# Designing an antibody Fv against a glutaredoxin family protein

The target is a glutaredoxin family protein from a Thermoleophilia bacterium.

Target sequence: MPESPLLTVYTAHNCSLCDDVREVLEPLAPELSLRVEWVHIDGDPELEARWREQIPVGVLEGRRVFKYRVNEHQLRLRIARLRGNP

Starting Fv, numbered sequentially along each chain: VH: EVQLVESGGGLVQPGKSLKLSCEASGFTFKDFAMHWVRQAPGRGLESVAYISDSGGRTKYADAVKGRFTVSRDNAKNLLFLQMNILKSEDTAMYYCARVDDDGDYWGQGTMVTVSS VL: DIQMTQSPSSLPASLGDRVTINCQASQDVLKDLNWYQQKPGKAPKLLIYYASNLADGVPSRFSGSGSGRDSSFTISSLESEDIGSYYCQQFFSLLLTFGPGTKLEIK

Here is the predicted structure of the unmutated complex.
């Protein structure tokens, strides 16, 4: 079986939508055996240019799967499909 | 601007091998999953392979499993498709593509013709 | 594998007509669905992404709607340059799946 799925979440300081996403993902990630990488874009010119207007944004192994808010049910479906689980 | 350029197509005999390349530019290639898609002359579009951003996860269409291998070199912004044991039904235009919920991009394709 | 179907398979229409193409998936694909136009000898051109978003440079007469298993694509007023084949495509699963296509022709 491939390694556990990796979700990269681009965030920034002083971002209430980012806090909302964190509240959803923190309990969900261990339940789904989902690795979550939190990337702060603050002060990085490339990340700022790429992501500032889209944060919080979730990228699941190279595919953007949410912007601004994360839907728990939809994320469960995407993780199950990525694993190949019926 | 996002650009994807396929190369390596040509005329080959059945049973032979061919390796396709796709050079990506205008985006951070290592951050995106990639796809190979083909279209036989006069036919519809058919997915061939998927590869995750790191290259750690791959998936293949049933018609090519065991014969084709997708890979990537993130340092060089290159996507590859190794095609072994080619059959006449593999004759198609082959496209590399980046697909996600923010839109997608396709190359112009490279033609592979498998004929005796 | 997620199977995609399209209806109709061939669509003769007159200039100015409203044209609708339907797409069905064998399982829930959320909004991970695109619509493409393809002219003979050309690569597919993205028209609609994420079920309903108009791609850059695409005329506003094109639109898409739907989610889950059922989606539709509409041309509000057919123009001569709209002739070609149209494909729906899901990207919910790792391996993409395309509809069989709809050939749009002028009567």
């Amino acid at each position: 079986m491939p390694e556990s799925p990796l979700l990269t979440v681009y965030t920034a300081h002083n971002c209430s939508l980012c806090d909302d996403v964190r509240e959803v993902l923190e309990p969900l990630a261990p339940e789904l055996s989902l690795r979550v990488e939190w990337v702060h874009i603050d002060g990085d010119p490339e990340l700022e240019a790429r992501w500032r207007e889209q944060i919080p944004v979730g990228v699941l192994e190279g595919r953007r799967v949410f912007k601004y808010r994360v839907n728990e049910h939809q994320l469960r479906l995407r993780i199950a499909r990525l694993r190949g689980n019926p | 601007e996002v650009q994807l350029v396929e190369s390596g197509g040509g005329l080959v005999q059945p049973g032979k091998s061919l390796k396709l390349s796709c050079e990506a530019s205008g985006f951070t290639f290592k951050d995106f999953a990639m796809h190979w898609v083909r279209q036989a002359p006069g036919r519809g579009l058919e997915s061939v392979a998927y590869i995750s951003d790191s290259g750690g996860r791959t998936k293949y269409a049933d018609a090519v499993k065991g014969r084709f291998t997708v890979s990537r070199d993130n340092a060089k912004n290159l996507l590859f498709l190794q095609m072994n044991i080619l059959k006449s039904e593999d004759t198609a235009m082959y496209y590399c593509a980046r697909v996600d919920d923010d839109g997608d991009y396709w190359g112009q394709g490279t033609m592979v013709t498998v004929s005796s | 594998d997620i199977q995609m179907t399209q209806s109709p398979s061939s669509l003769p229409a007159s200039l100015g007509d409203r044209v609708t193409i339907n797409c069905q998936a064998s399982q829930d694909v959320l909004k991970d669905l695109n619509w493409y136009q393809q002219k003979p000898g050309k690569a597919p051109k993205l028209l609609i992404y994420y079920a309903s978003n108009l791609a850059d440079g695409v005329p506003s007469r094109f639109s898409g709607s739907g989610s889950g298993r059922d989606s539709s694509f509409t041309i509000s007023s057919l123009e001569s340059e709209d002739i070609g084949s149209y494909y729906c495509q899901q990207f919910f699963s790792l391996l993409l799946t395309f509809g069989p296509g709809t050939k749009l022709e002028i009567k």

All structures and outcomes here are computed predictions, untested by experiment.

## The loops around target Gly62 and Arg63

Heavy Asp53 lies against target Glu61 and Gly62 and hydrogen-bonds to the backbone of both. Which way does binding move with serine in place of Asp53?

Prediction: Downward. The mutant has no reliable bound structure, perhaps because serine is too short to keep aspartate's contacts. The starting design remains the running best.

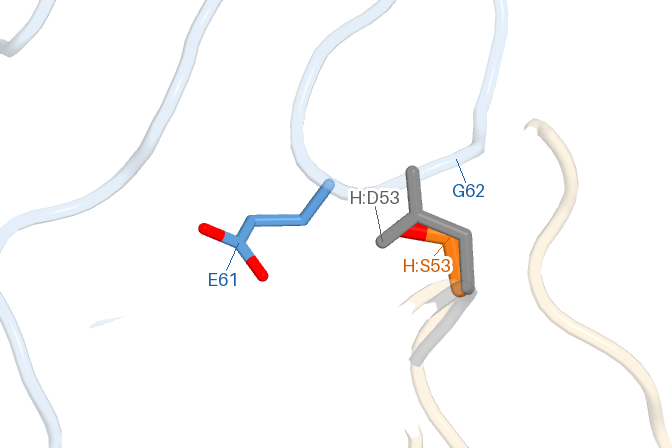
Serine in place of heavy Asp53 near target Glu61 and Gly62, with the old side chain gray, the new one orange and target residues blue. Here and below, any dashes link polar atoms that lie close in one sampled model; the discussion ignores those that don't recur across predictions.

Light Phe91 hydrogen-bonds through its backbone to target Arg63. How does glycine in place of Phe91 affect recognition of the target?

Prediction: Recognition suffers, and the docking becomes uncertain. Glycine could make the same bond, so the ring may serve to hold the loop in shape.

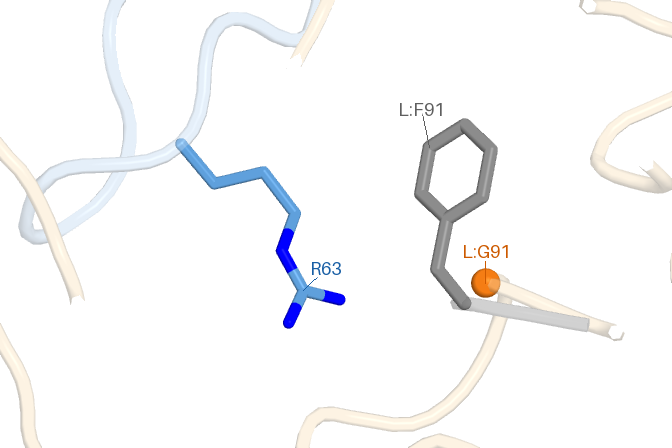
Glycine in place of light Phe91, overlaid on the earlier pose beside target Arg63.

Heavy Ala33 rests on target Gly62, their backbones joined by a hydrogen bond. Is histidine in place of Ala33 a neutral change?

Prediction: No, it is detrimental. No dependable complex emerges, and a ring is probably too bulky where two backbones meet so closely.

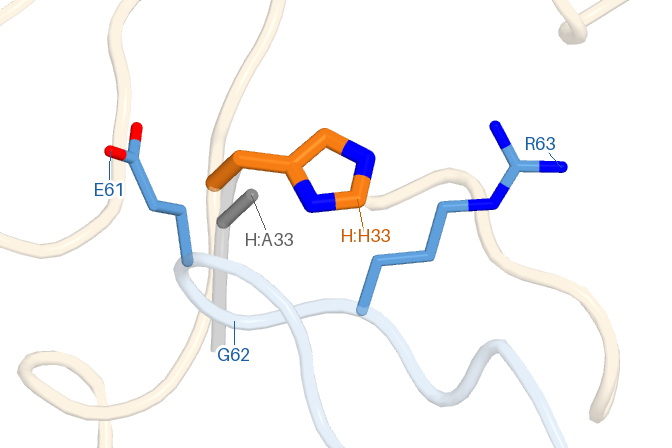
Histidine in place of heavy Ala33, with target Glu61, Gly62 and Arg63.

Light Leu96 only grazes target Arg63. In which direction does phenylalanine in place of Leu96 shift binding?

Prediction: Binding deteriorates. The mutant cannot be placed with confidence, and so faint an original contact does little to explain why.

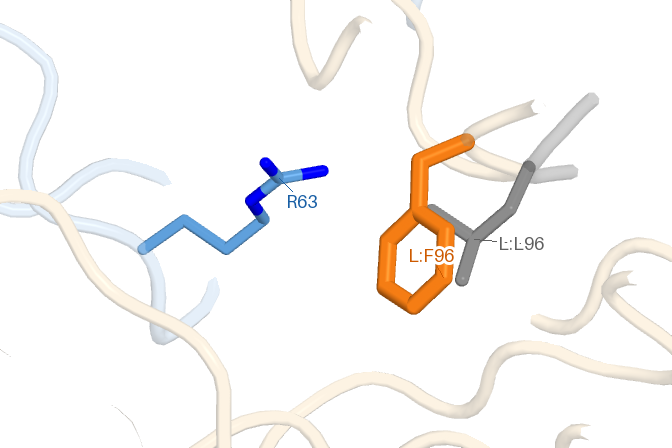
Phenylalanine in place of light Leu96, beside target Arg63.

Heavy Asp31 brushes target Tyr10, Val59 and Gly62. What does glycine in place of Asp31 do to recognition?

Prediction: Recognition looks essentially the same. Glycine still skims target Val59 and Gly62, and heavy Tyr50 gains contacts with target Glu61 and Arg63. Heavy Asp53, however, loses its backbone bond to that glutamate and sits near its like charge. These shifts may cancel, and the substitution is not kept.

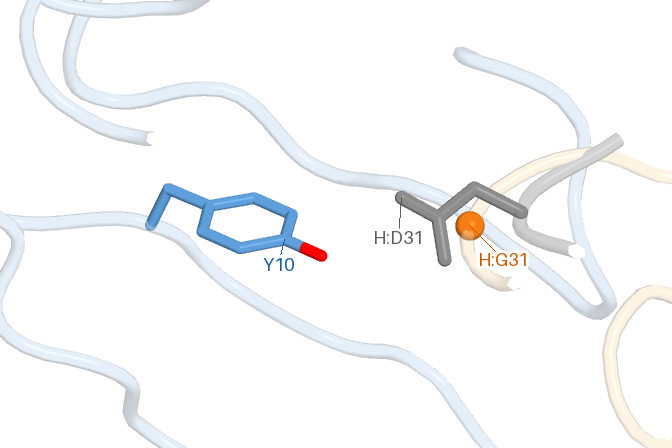
Glycine in place of heavy Asp31, with target Tyr10.

## The light chain and the target helix

Light Phe92 lies against Leu77, Arg78 and Arg81 on a target helix. Is tyrosine in place of Phe92 neutral for binding?

Prediction: No, it is harmful, and no trustworthy pose results. The added hydroxyl may be costly to bury against leucine and the nonpolar stems of the arginines.

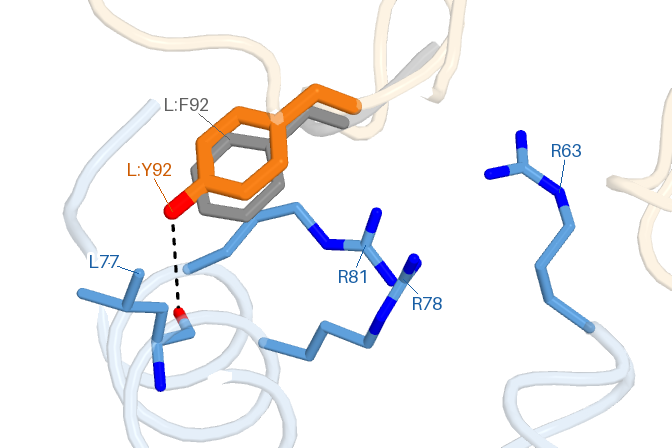
Tyrosine in place of light Phe92, among target Arg63, Leu77, Arg78 and Arg81.

One mutant combines asparagine in place of heavy Asp53, isoleucine in place of light Phe92 and valine in place of light Ser93. The first two sites meet the target's Glu61 loop and helix respectively, while Ser93 touches target Arg81 and bonds through its backbone to target Arg63. Which way does binding go?

Prediction: Downward. With no credible structure, blame cannot be divided among the substitutions. The starting design is still the running best.

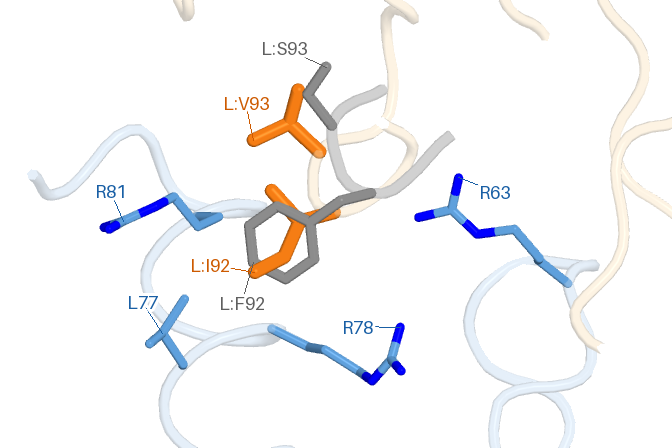
Isoleucine in place of light Phe92 and valine in place of light Ser93, with target Arg63, Leu77, Arg78 and Arg81.

Light Leu30 sits against target Gln74 and Arg78. How does recognition respond to phenylalanine in place of Leu30?

Prediction: Recognition improves, and this mutant becomes the running best. The ring contacts target Gln74 and Leu77, and light Phe92 now reaches Gln74 too, suggesting fuller coverage of the helix.

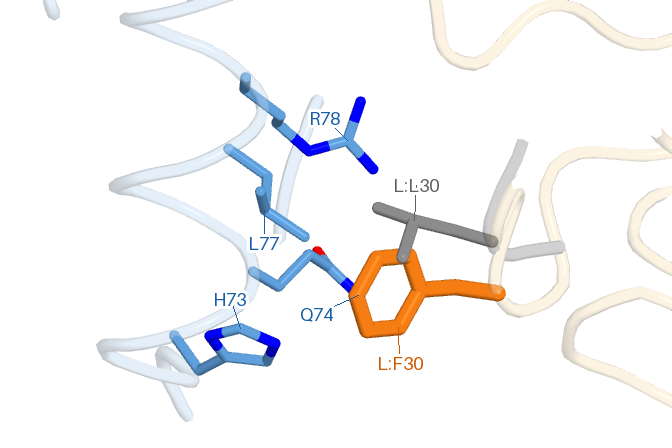
Phenylalanine in place of light Leu30, with target His73, Gln74, Leu77 and Arg78.

In this running best, heavy Asp31 forms a salt bridge with target Arg50, light Phe30 covers the helix, and light Leu94 contacts target Arg63 and Leu82. Is it neutral to put phenylalanine in place of Asp31, leucine in place of Phe30 and isoleucine in place of Leu94?

Prediction: No, it is highly detrimental, leaving the bound arrangement unresolved. Losing the salt bridge and undoing the previous gain could both contribute, as could the isoleucine.

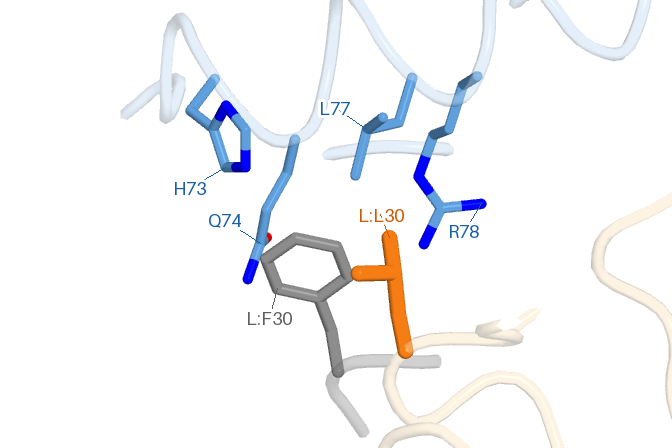
Leucine in place of light Phe30, with target His73, Gln74, Leu77 and Arg78.

## The target's N-terminus and the helix around Leu82

Heavy Gly56 makes only glancing contact with target Pro2. Where does aspartate in place of Gly56 take binding?

Prediction: Sharply downward, with no convincing pose. The loop may need glycine's flexibility, or the new charge may be repelled by target Glu61.

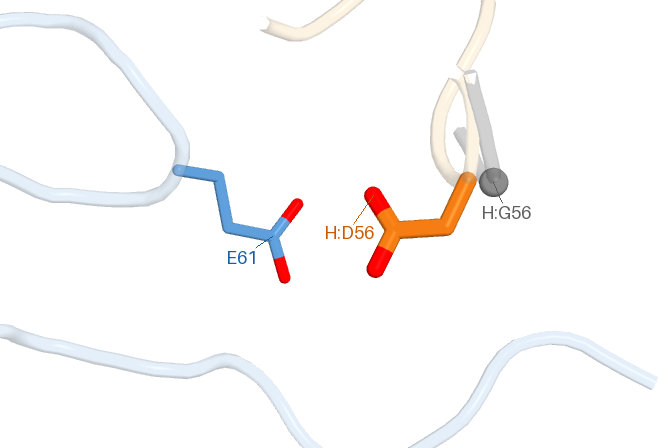
Aspartate in place of heavy Gly56, overlaid on the earlier pose near target Glu61.

Light Leu94 leans on target Leu82, and its backbone hydrogen-bonds to target Arg63. What happens to recognition with proline in place of Leu94?

Prediction: Recognition improves greatly, giving a new running best. The hydrogen bond goes, but proline nestles against target Arg81 and Leu82, and light Ser93 gains contact with Arg81. Proline's restricted backbone may preset the loop in a shape that fits the helix.

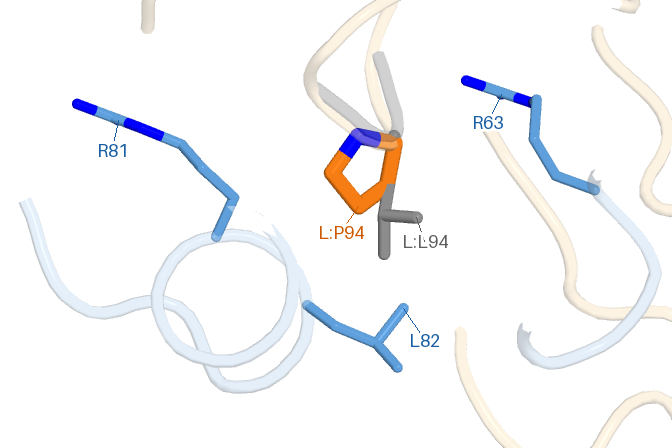
Proline in place of light Leu94, with target Arg63, Arg81 and Leu82.

Light Phe30 and Phe92 share target Gln74 and Leu77, with Phe92 also reaching Arg78 and Arg81, while light Ser93 contacts target Arg63 and Arg81. Are leucine in place of Phe30, isoleucine in place of Phe92 and threonine in place of Ser93 neutral together?

Prediction: No, they are beneficial, and all three enter the running best. Light Leu30 spans target Gln74, Leu77 and Arg78, light Ile92 covers target Leu77, Arg78 and Arg81, and light Thr93 keeps only the Arg81 contact. Among other shifts, heavy Val99 gains a backbone bond to target Arg63, and heavy Asp102 loses its salt bridge to target Arg64. The branched side chains may fit better as a set, though none can be credited alone.

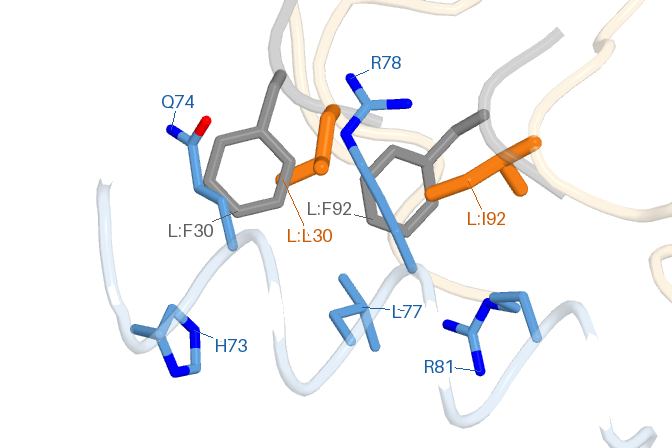
Isoleucine in place of light Phe92 and leucine in place of light Phe30, with target Gln74, Leu77, Arg78 and Arg81.

Heavy Arg57 pairs with target Glu61, bonds to the backbone of target Glu3 and, like light Pro94, touches target Leu82. Heavy Ala33 still rests on target Gly62. Which way does binding move with isoleucine in place of Ala33, leucine in place of Arg57 and alanine in place of Pro94?

Prediction: Steeply downward, without a reliable complex. Crowding, a lost salt bridge and a looser loop are all plausible causes.

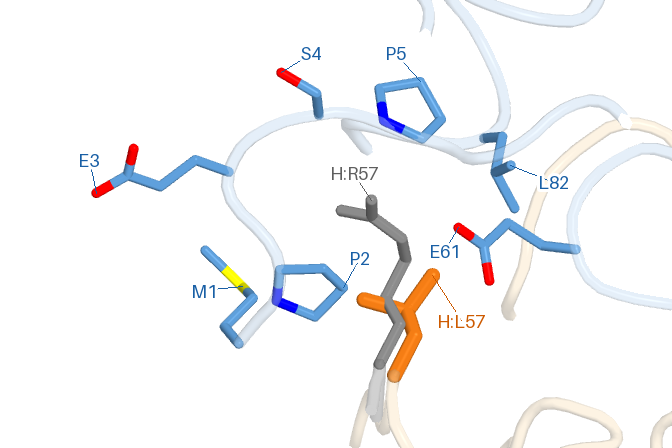
Leucine in place of heavy Arg57, with target Pro2, Glu3, Glu61 and Leu82.

## The heavy chain and target Glu61

Heavy Asp53 retains its hydrogen bonds to target Glu61 and Gly62. How is recognition affected by glutamate in place of Asp53?

Prediction: Recognition suffers badly, and the pose is uncertain. The charge is unchanged, so the extra methylene probably spoils a close geometric fit.

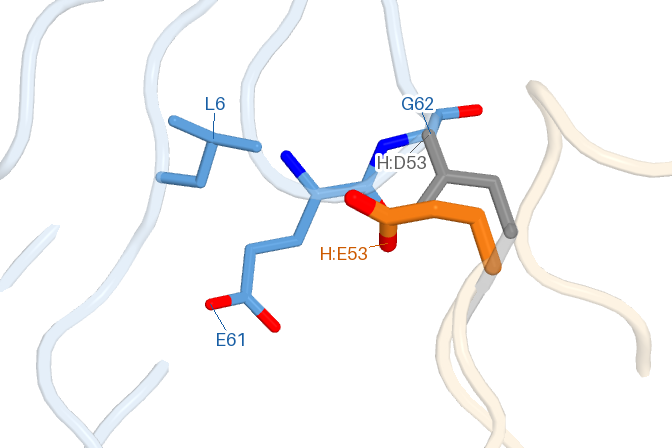
Glutamate in place of heavy Asp53, with target Leu6, Glu61 and Gly62.

While heavy Asp53 holds the target's Glu61 loop, heavy Asp31 and light Asp32 form salt bridges with target Arg50 and Arg78, respectively. Is it neutral to combine glutamate in place of Asp31, leucine in place of Asp53 and lysine in place of Asp32?

Prediction: No, it is severely detrimental, and no clear docking emerges. Lysine would face a like charge and leucine's side chain cannot hydrogen-bond, but neither effect is isolated here.

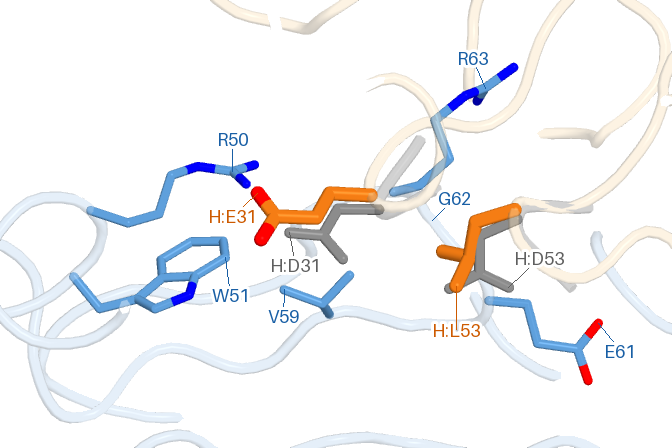
Glutamate in place of heavy Asp31 and leucine in place of heavy Asp53, overlaid on the earlier pose near target Arg50, Glu61 and Gly62.

Heavy Arg57 links target Glu3, Glu61 and Leu82, heavy Asp102 now only skims target Arg64, and light Asp28 contacts target Leu77 and Arg81. Where does binding go with tyrosine in place of Arg57, glutamine in place of Asp102 and lysine in place of Asp28?

Prediction: Far downward. No dependable structure is available, and losing the arginine's salt bridge is only one possible cause.

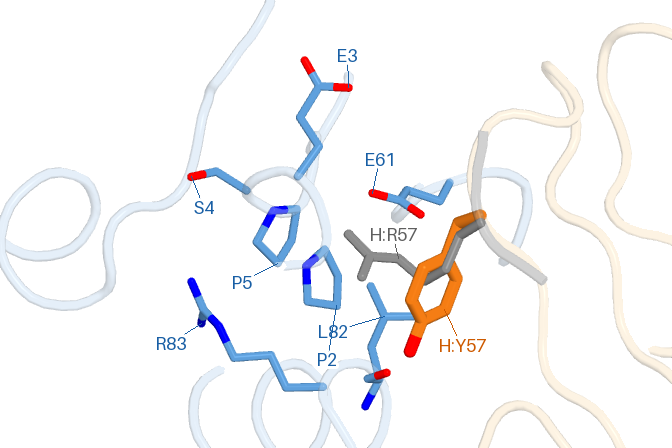
Tyrosine in place of heavy Arg57, overlaid on the earlier pose near target Glu3, Glu61 and Leu82.

Heavy Asp53 offers target Glu61 and Gly62 a short polar side chain. What does phenylalanine in place of Asp53 mean for recognition?

Prediction: Recognition suffers greatly. The ring reaches target Leu6 and Glu61, but the position's hydrogen bonds vanish and heavy Ala33 no longer packs against target Gly62. Nonpolar contact apparently cannot replace aspartate's precise fit.

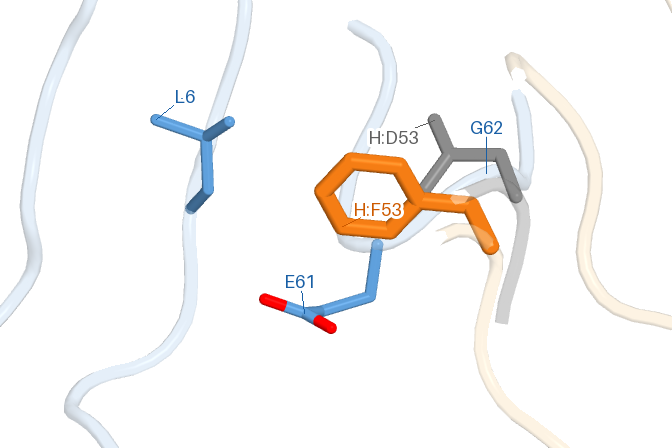
Phenylalanine in place of heavy Asp53, with target Leu6, Glu61 and Gly62.

Heavy Arg57 extends to target Glu3 and Leu82 while pairing with target Glu61. Is serine in place of Arg57 neutral?

Prediction: No, it is strongly detrimental. Serine scarcely reaches target Glu61, and heavy Val99 and Asp100 lose hydrogen bonds to the target, although heavy Asp102 regains its salt bridge. Arginine's length and charge probably both matter.

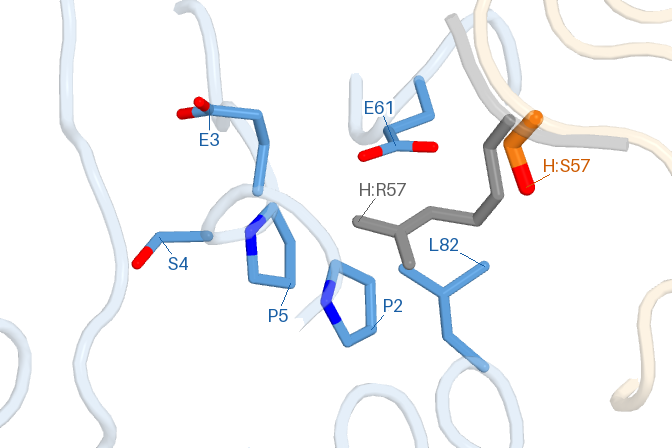
Serine in place of heavy Arg57, with target Glu3, Glu61 and Leu82.

## The whole interface

The overall best design carries isoleucine in place of light Phe92, threonine in place of light Ser93 and proline in place of light Leu94. Its interface is confidently modelled, and it is predicted to bind far better than the start.

Final sequence: VH: EVQLVESGGGLVQPGKSLKLSCEASGFTFKDFAMHWVRQAPGRGLESVAYISDSGGRTKYADAVKGRFTVSRDNAKNLLFLQMNILKSEDTAMYYCARVDDDGDYWGQGTMVTVSS VL: DIQMTQSPSSLPASLGDRVTINCQASQDVLKDLNWYQQKPGKAPKLLIYYASNLADGVPSRFSGSGSGRDSSFTISSLESEDIGSYYCQQFITPLLTFGPGTKLEIK

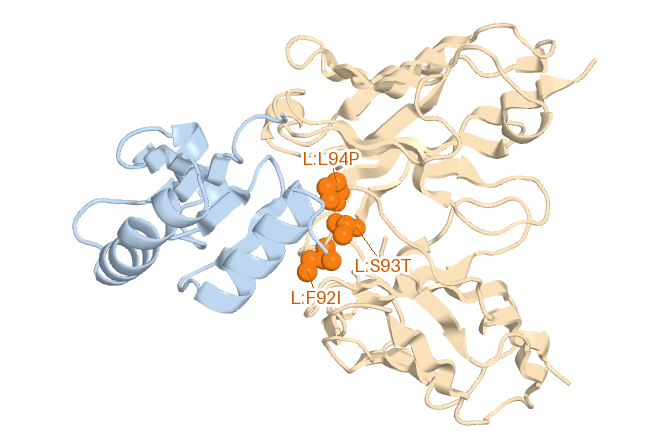
The final complex, with the target pale blue, the binder pale orange and side chains that differ from the start as orange spheres.

Around target Glu61 and Gly62, the predictions favor a precise fit: small alanine at heavy 33, hydrogen-bonding aspartate at heavy 53, glycine at heavy 56 and long, positive arginine at heavy 57. Beside target Arg63, they favor keeping light Phe91 and Leu96.

Along the target helix, they favor compact, largely nonpolar packing. Proline at light 94 gives the clearest gain, and light Leu30, Ile92 and Thr93 work as a group. Light Asp32 supplies a complementary charge for target Arg78, though it is never varied alone.

The predictions argue against resizing heavy Asp53, shortening heavy Arg57, putting a ring at heavy 33 or an acid at heavy 56, stripping the side chain from light 91, and placing tyrosine at light 92.